User: How does a nanobody grip strands and loops where acidic side chains lie among exposed leucine and valines? The target is a Cyanovirin-N domain-containing protein from Trichoderma.

Target: MAFSQTAQDFRLDGSLLVATVATEAGDWVESVLDINEYIGNNDGFFEFGGSGIFDSVDVESWRLEGPLLITSLYRLDGSLAEEQVINLDDYIGNQDGVLVFNY

Starting binder: EVQLVESGGGLVQAGDSLRLSCTASGRTSGLNFVAWFRQAPGKEREFVSVITRLLGRTDYADSVRGRFSISADSAKNTVYLQMNSLKPEDTAVYYCAVGRRFSRDPEKAGSYMDHWGQGTQVTVSS

Structure prediction before any mutation:
Amino acid sequence: MAFSQTAQDFRLDGSLLVATVATEAGDWVESVLDINEYIGNNDGFFEFGGSGIFDSVDVESWRLEGPLLITSLYRLDGSLAEEQVINLDDYIGNQDGVLVFNY
Amino acid sequence: EVQLVESGGGLVQAGDSLRLSCTASGRTSGLNFVAWFRQAPGKEREFVSVITRLLGRTDYADSVRGRFSISADSAKNTVYLQMNSLKPEDTAVYYCAVGRRFSRDPEKAGSYMDHWGQGTQVTVSS
Repeated sequence: MAFSQTAQDFRLDGSLLVATVATEAGDWVESVLDINEYIGNNDGFFEFGGSGIFDSVDVESWRLEGPLLITSLYRLDGSLAEEQVINLDDYIGNQDGVLVFNY
Repeated sequence: EVQLVESGGGLVQAGDSLRLSCTASGRTSGLNFVAWFRQAPGKEREFVSVITRLLGRTDYADSVRGRFSISADSAKNTVYLQMNSLKPEDTAVYYCAVGRRFSRDPEKAGSYMDHWGQGTQVTVSS
């Protein structure tokens, strides 16, 4: 877990988490994980095990603060929910230089 | 299992162009990095170019920057290396490789690739 503990840097690019992380040999490599494959939007709330969350975020609010993913999500009725936060370190790890998602 | 097949190599004269192709078959899920390497006689294999499939971002070794261009056609599961203004120094076996991660250190880039093609010979006569 806790991918950020072995990362030099990381950022969002659309739905993608892009990071430079350490391998077991101590080398730094780039790895990419698509958050859309693992997290969805359930009527304005994060849905782990869902998919496609980036399709219904307020793009201007979609950001990282450290390993914290922050965003407002659109509800089914089209209204915008308040900003919500998840800690990606609780779900994303680094396995020998490859970002992996577990929940 | 992933298999990579390179094609498009050949014998050309200095200043000519060639386009190499790398076609992947099998399961490519998670293999975001597609790269070209080359190995000249008596030299170690060296990084040439990389493209990220999901982002479309490219990078090049300094020796080929401005002359070579990497691109992808996802419908054909194929990556291309367009090689312009070829020089005798470009003579090498060119290899396609794919990986789940990519080292920007040119000396280590090859060791983190997960699958390799068999290579295609490019010969540039003076």

Model: It must cover greasy patches without leaving nearby charges buried and unpaired. All structures and binding effects here are computed, not measured. Numbering is sequential along each chain, and each trial mutates the parent, the best design so far.

User: True or false: valine in place of the binder's Tyr112 changes binding very little.

Model: False; predicted binding deteriorates sharply. This CDR3 tyrosine hydrogen-bonds to target Thr23 and Asp27 and rests against both and Val29. Valine, probably too short to reach them, yields no reliable pose.

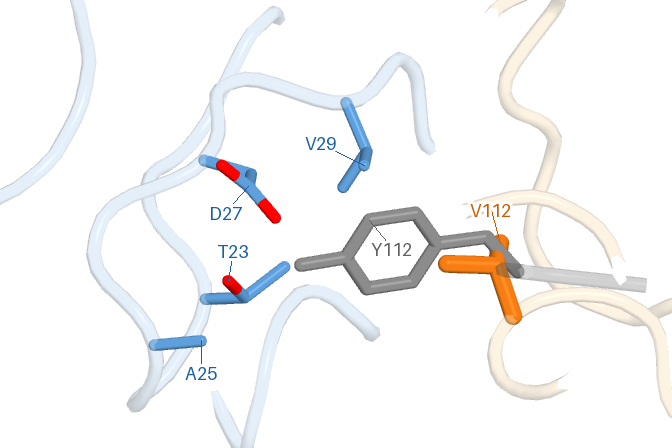
Valine (orange) in place of Tyr112 (gray), overlaid on the parent's pose near target Thr23, Asp27 and Val29 (blue). Only one of the repeated predictions is pictured each time, with dashes for its possible hydrogen bonds; the text counts only contacts that most of the models share.

User: Assume isoleucine in place of Phe102, in CDR3. Is binding predicted to drop?

Model: Yes, steeply, and the modelled complex becomes uncertain. Phe102 makes a backbone-to-backbone hydrogen bond with target Glu30. Isoleucine could too, so that contact doesn't explain the loss.

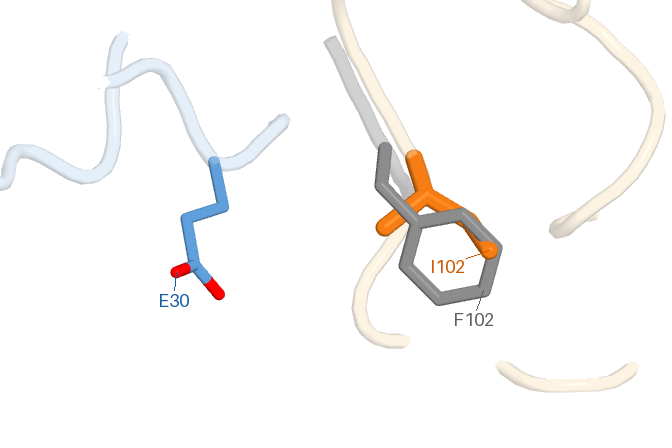
Isoleucine in place of Phe102, overlaid near target Glu30.

User: If the parent acquires phenylalanine in place of Leu54, which way does binding move?

Model: Probably nowhere; the prediction is flat, so leucine stays. This CDR2 leucine lies against target Leu16, whereas phenylalanine only grazes Leu16 and Val32, suggesting that close packing here matters little.

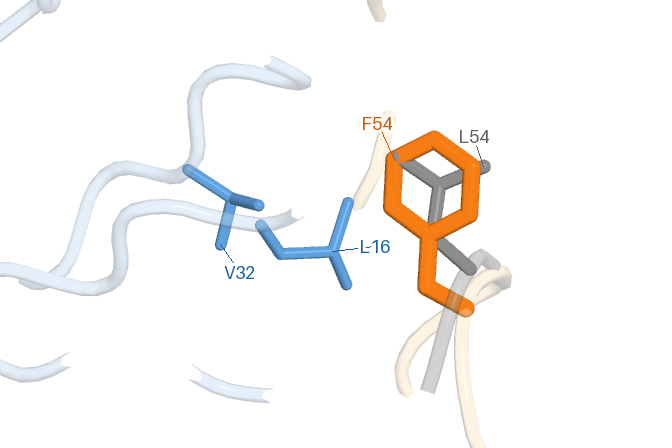
Phenylalanine in place of Leu54, near target Leu16 and Val32.

User: How does lysine in place of the binder's Tyr112 alter the interaction?

Model: The predicted interaction is greatly diminished, with no dependable pose. Lysine might pair with target Asp27, but charge apparently cannot replace the ring's packing and hydrogen bonds.

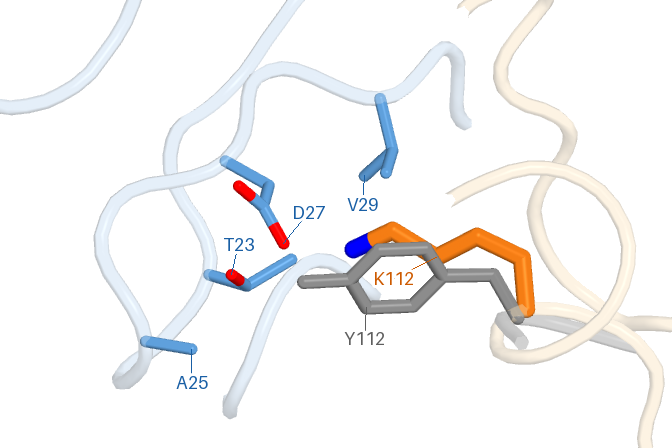
Lysine in place of Tyr112, overlaid near target Thr23, Asp27 and Val29.

User: Is leucine in place of Phe33, in CDR1, harmful or helpful?

Model: Harmful, in the prediction. The ring presses on target Glu30 and Ser31, while leucine merely brushes Glu30 and Val32. A new backbone hydrogen bond between binder Arg100 and target Ser31 seems insufficient compensation.

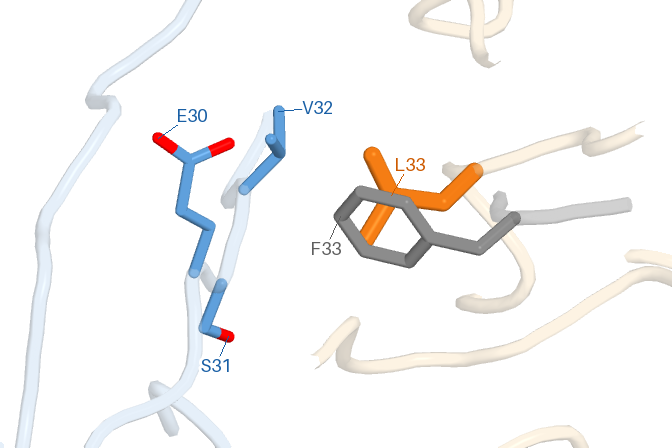
Leucine in place of Phe33, near target Glu30, Ser31 and Val32.

User: True or false: glutamine in place of Arg101, in CDR3, makes little difference.

Model: False; computed binding falls heavily. Arginine lies along target Val29, Gly97 and Val98, forms a salt bridge with Asp96 and hydrogen-bonds to its backbone. Shorter, neutral glutamine cannot form that bridge, and no trustworthy pose emerges.

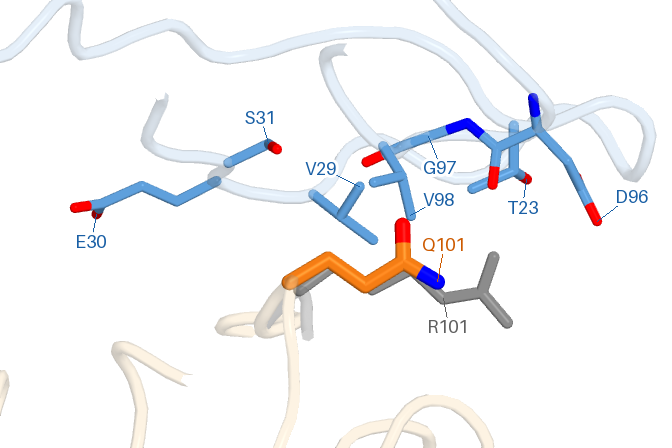
Glutamine in place of Arg101, near target Val29, Asp96 and Val98.

User: Assume tyrosine in place of Asn32, in CDR1. Is binding predicted to drop?

Model: No, it's predicted to rise, and this becomes the parent. Asparagine hardly reaches target Val32, whereas tyrosine settles against it, as binder Phe33 now does too. Covering that hydrophobic side chain plausibly explains the gain.

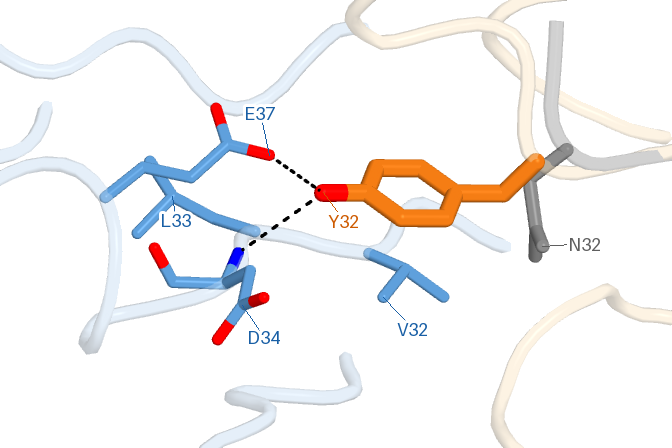
Tyrosine in place of Asn32, near target Val32 and Asp34.

User: Where does binding go if the parent takes leucine in place of Phe33, isoleucine in place of Leu54 and leucine in place of Tyr112?

Model: Far downward, the prediction says, with no credible pose. The parent's residues cover target Glu30 through Val32, Leu16, and the patch around Asp27, respectively. Losing both rings is a plausible cause, but this trial isolates no mutation.

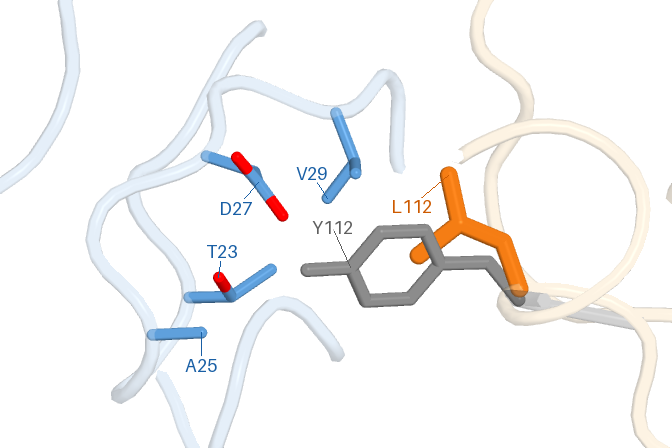
Leucine in place of Tyr112, overlaid near target Thr23, Asp27 and Val29.

User: State how phenylalanine in place of the binder's Tyr32 alters the interaction.

Model: It leaves the modelled interaction essentially unaltered, so the parent keeps tyrosine. Either ring sits on target Val32, suggesting that the hydroxyl is dispensable.

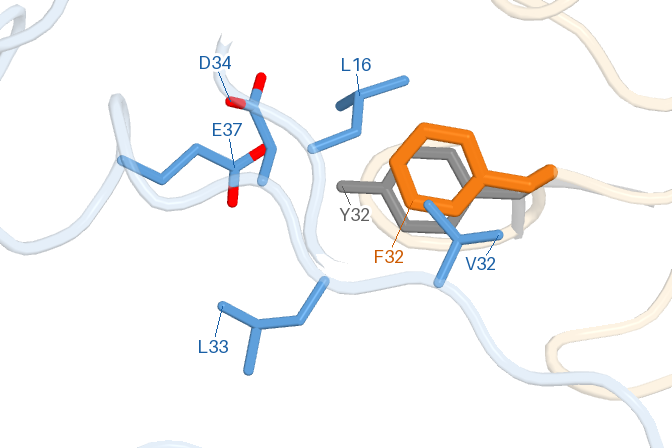
Phenylalanine in place of Tyr32, near target Leu16 and Val32.

User: Does asparagine in place of the binder's Arg101 harm or help?

Model: It is predicted to harm binding severely, leaving the pose unresolved. Like glutamine, asparagine presumably lacks the charge for target Asp96 and the length to span Val29 and Val98.

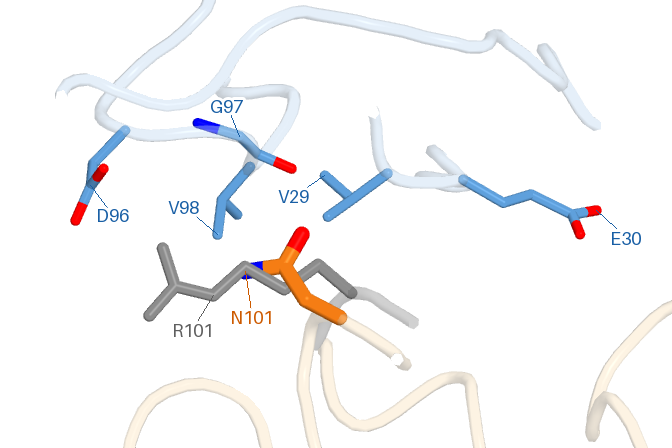
Asparagine in place of Arg101, overlaid near target Val29, Asp96 and Val98.

User: True or false: glycine in place of the binder's Leu54 barely changes binding.

Model: False; predicted binding improves, and glycine is carried forward. Contact with target Leu16 dwindles to a light touch, so the contacts don't explain the gain. Glycine may let CDR2 bend more comfortably.

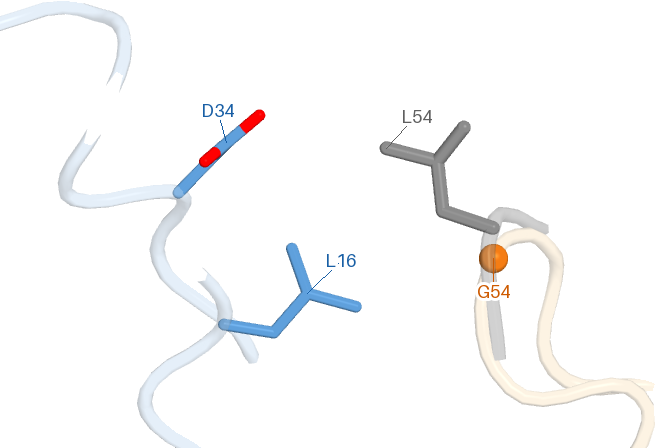
Glycine in place of Leu54, near target Leu16 and Asp34.

User: Assume phenylalanine in place of the binder's Tyr112. Is binding expected to drop?

Model: Yes, it's predicted to drop. The ring still meets target Thr23, Asp27 and Val29, but the hydrogen bonds disappear, which suggests that the hydroxyl matters. Binder Arg104 gains packing against target Glu30, apparently without making up the difference.

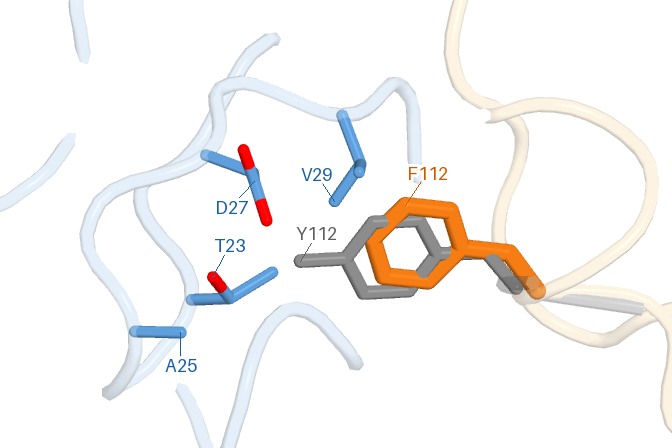
Phenylalanine in place of Tyr112, near target Thr23, Asp27 and Val29.

User: With lysine in place of Ser103, in CDR3, which direction does binding move?

Model: Downward, by the prediction. Serine skims target Trp28 and Val29; lysine leans on Asp27 and Val29 and hydrogen-bonds to Trp28's backbone. Binder Arg101 gains packing on target Asp96, while binder Phe33 loses it on target Val32. These contacts don't clearly explain the decline.

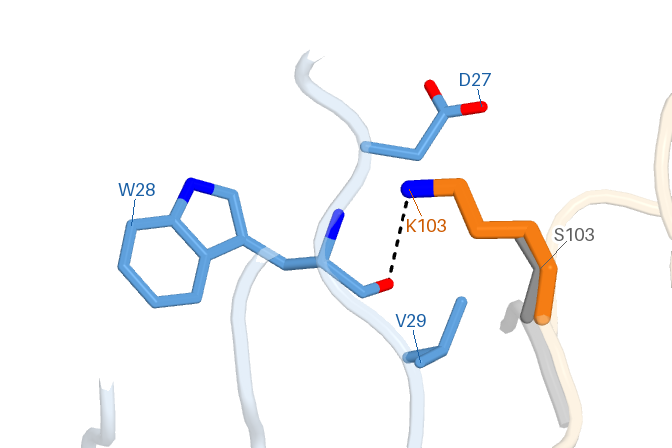
Lysine in place of Ser103, near target Asp27, Trp28 and Val29.

User: How does the interaction change when the binder combines phenylalanine in place of Tyr32, glutamate in place of Leu55 and tryptophan in place of Arg104?

Model: The predicted interaction is enhanced, and all three enter the parent. Phe32 reaches target Leu16 as well as Val32. In CDR2, Glu55 trades leucine's packing on target Leu16 and Val18 for a salt bridge with Arg11, though it sits near the like charges of Asp13 and Glu30. In CDR3, Trp104 rests on and hydrogen-bonds to target Glu30, which the parent's arginine scarcely touches. No single mutation can take the credit.

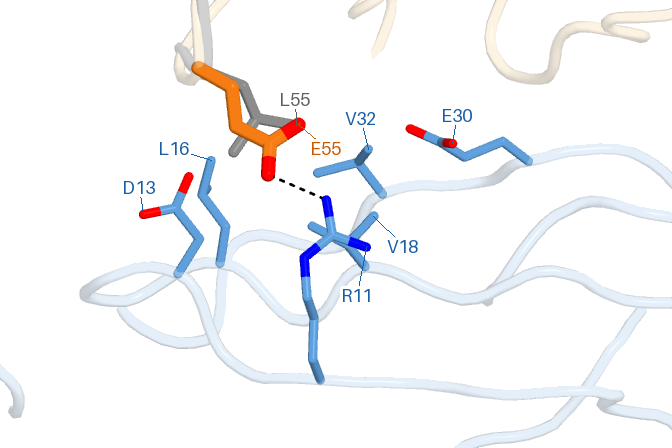
Glutamate in place of Leu55, near target Arg11, Asp13 and Glu30.

User: Is arginine in place of the binder's Phe33 harmful or helpful?

Model: Very harmful, as modelled. Arginine forms a salt bridge with target Glu30 but gives up target Val32, and binder Trp104 loses its hydrogen bond to Glu30. The ring's packing seems worth more than the charge pair.

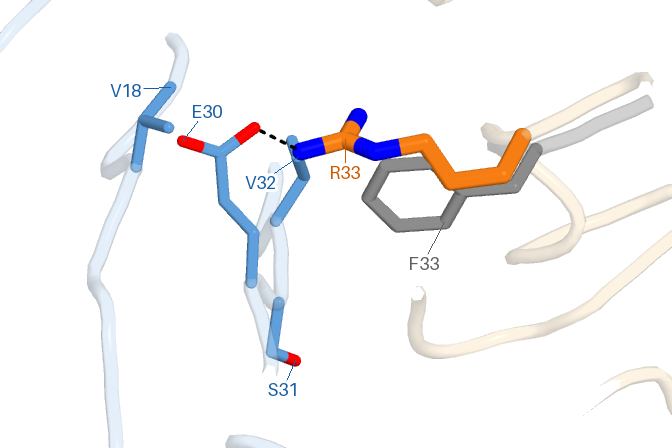
Arginine in place of Phe33, near target Glu30 and Val32.

User: True or false: methionine in place of the binder's Tyr112 changes binding very little.

Model: False; predicted binding deteriorates. Methionine still lies against target Asp27 and Val29 but loses Thr23 and the hydrogen bonds, again suggesting that packing alone falls short.

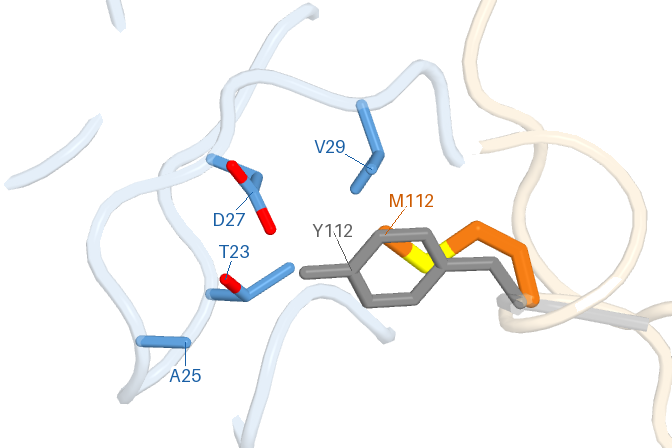
Methionine in place of Tyr112, near target Thr23, Asp27 and Val29.

User: Which design is best overall?

Model: The one carrying Phe32, Gly54, Glu55 and Trp104. It is predicted to bind far better than the start, with a confidently modelled interface.

Final binder: EVQLVESGGGLVQAGDSLRLSCTASGRTSGLFFVAWFRQAPGKEREFVSVITRGEGRTDYADSVRGRFSISADSAKNTVYLQMNSLKPEDTAVYYCAVGRRFSWDPEKAGSYMDHWGQGTQVTVSS

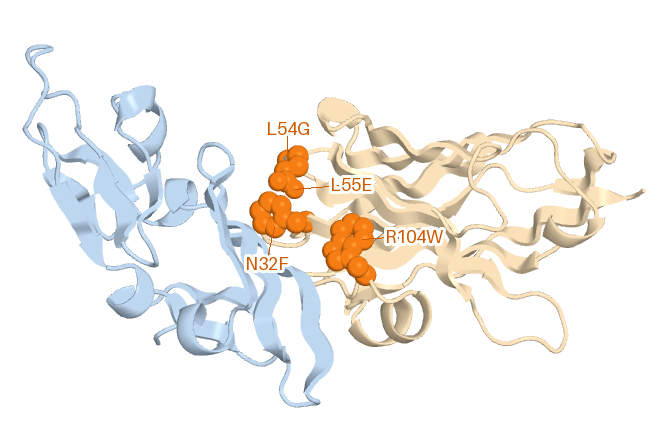
The final complex, with the target pale blue, the binder pale orange and mutated side chains as orange spheres.

User: What does this target want from a binder?

Model: The predictions favor a CDR3 with long, positive Arg101 at target Asp96, and Tyr112 offering both ring and hydroxyl to target Thr23 and Asp27. They also favor keeping Phe102, whose backbone pairs with target Glu30. Binder Lys108 bridges to target Asp27, though no trial tests it.

In CDR1, they favor aromatic rings at positions 32 and 33 over target Val32, and in CDR2, glycine at 54. Binder Glu55 and Trp104 are supported only as part of a combination.

They disfavor shorter, neutral side chains at binder position 101, lysine at 103, and giving up the rings at 33, 102 or 112. Although the site is acidic, none of the added positive charges improves predicted binding.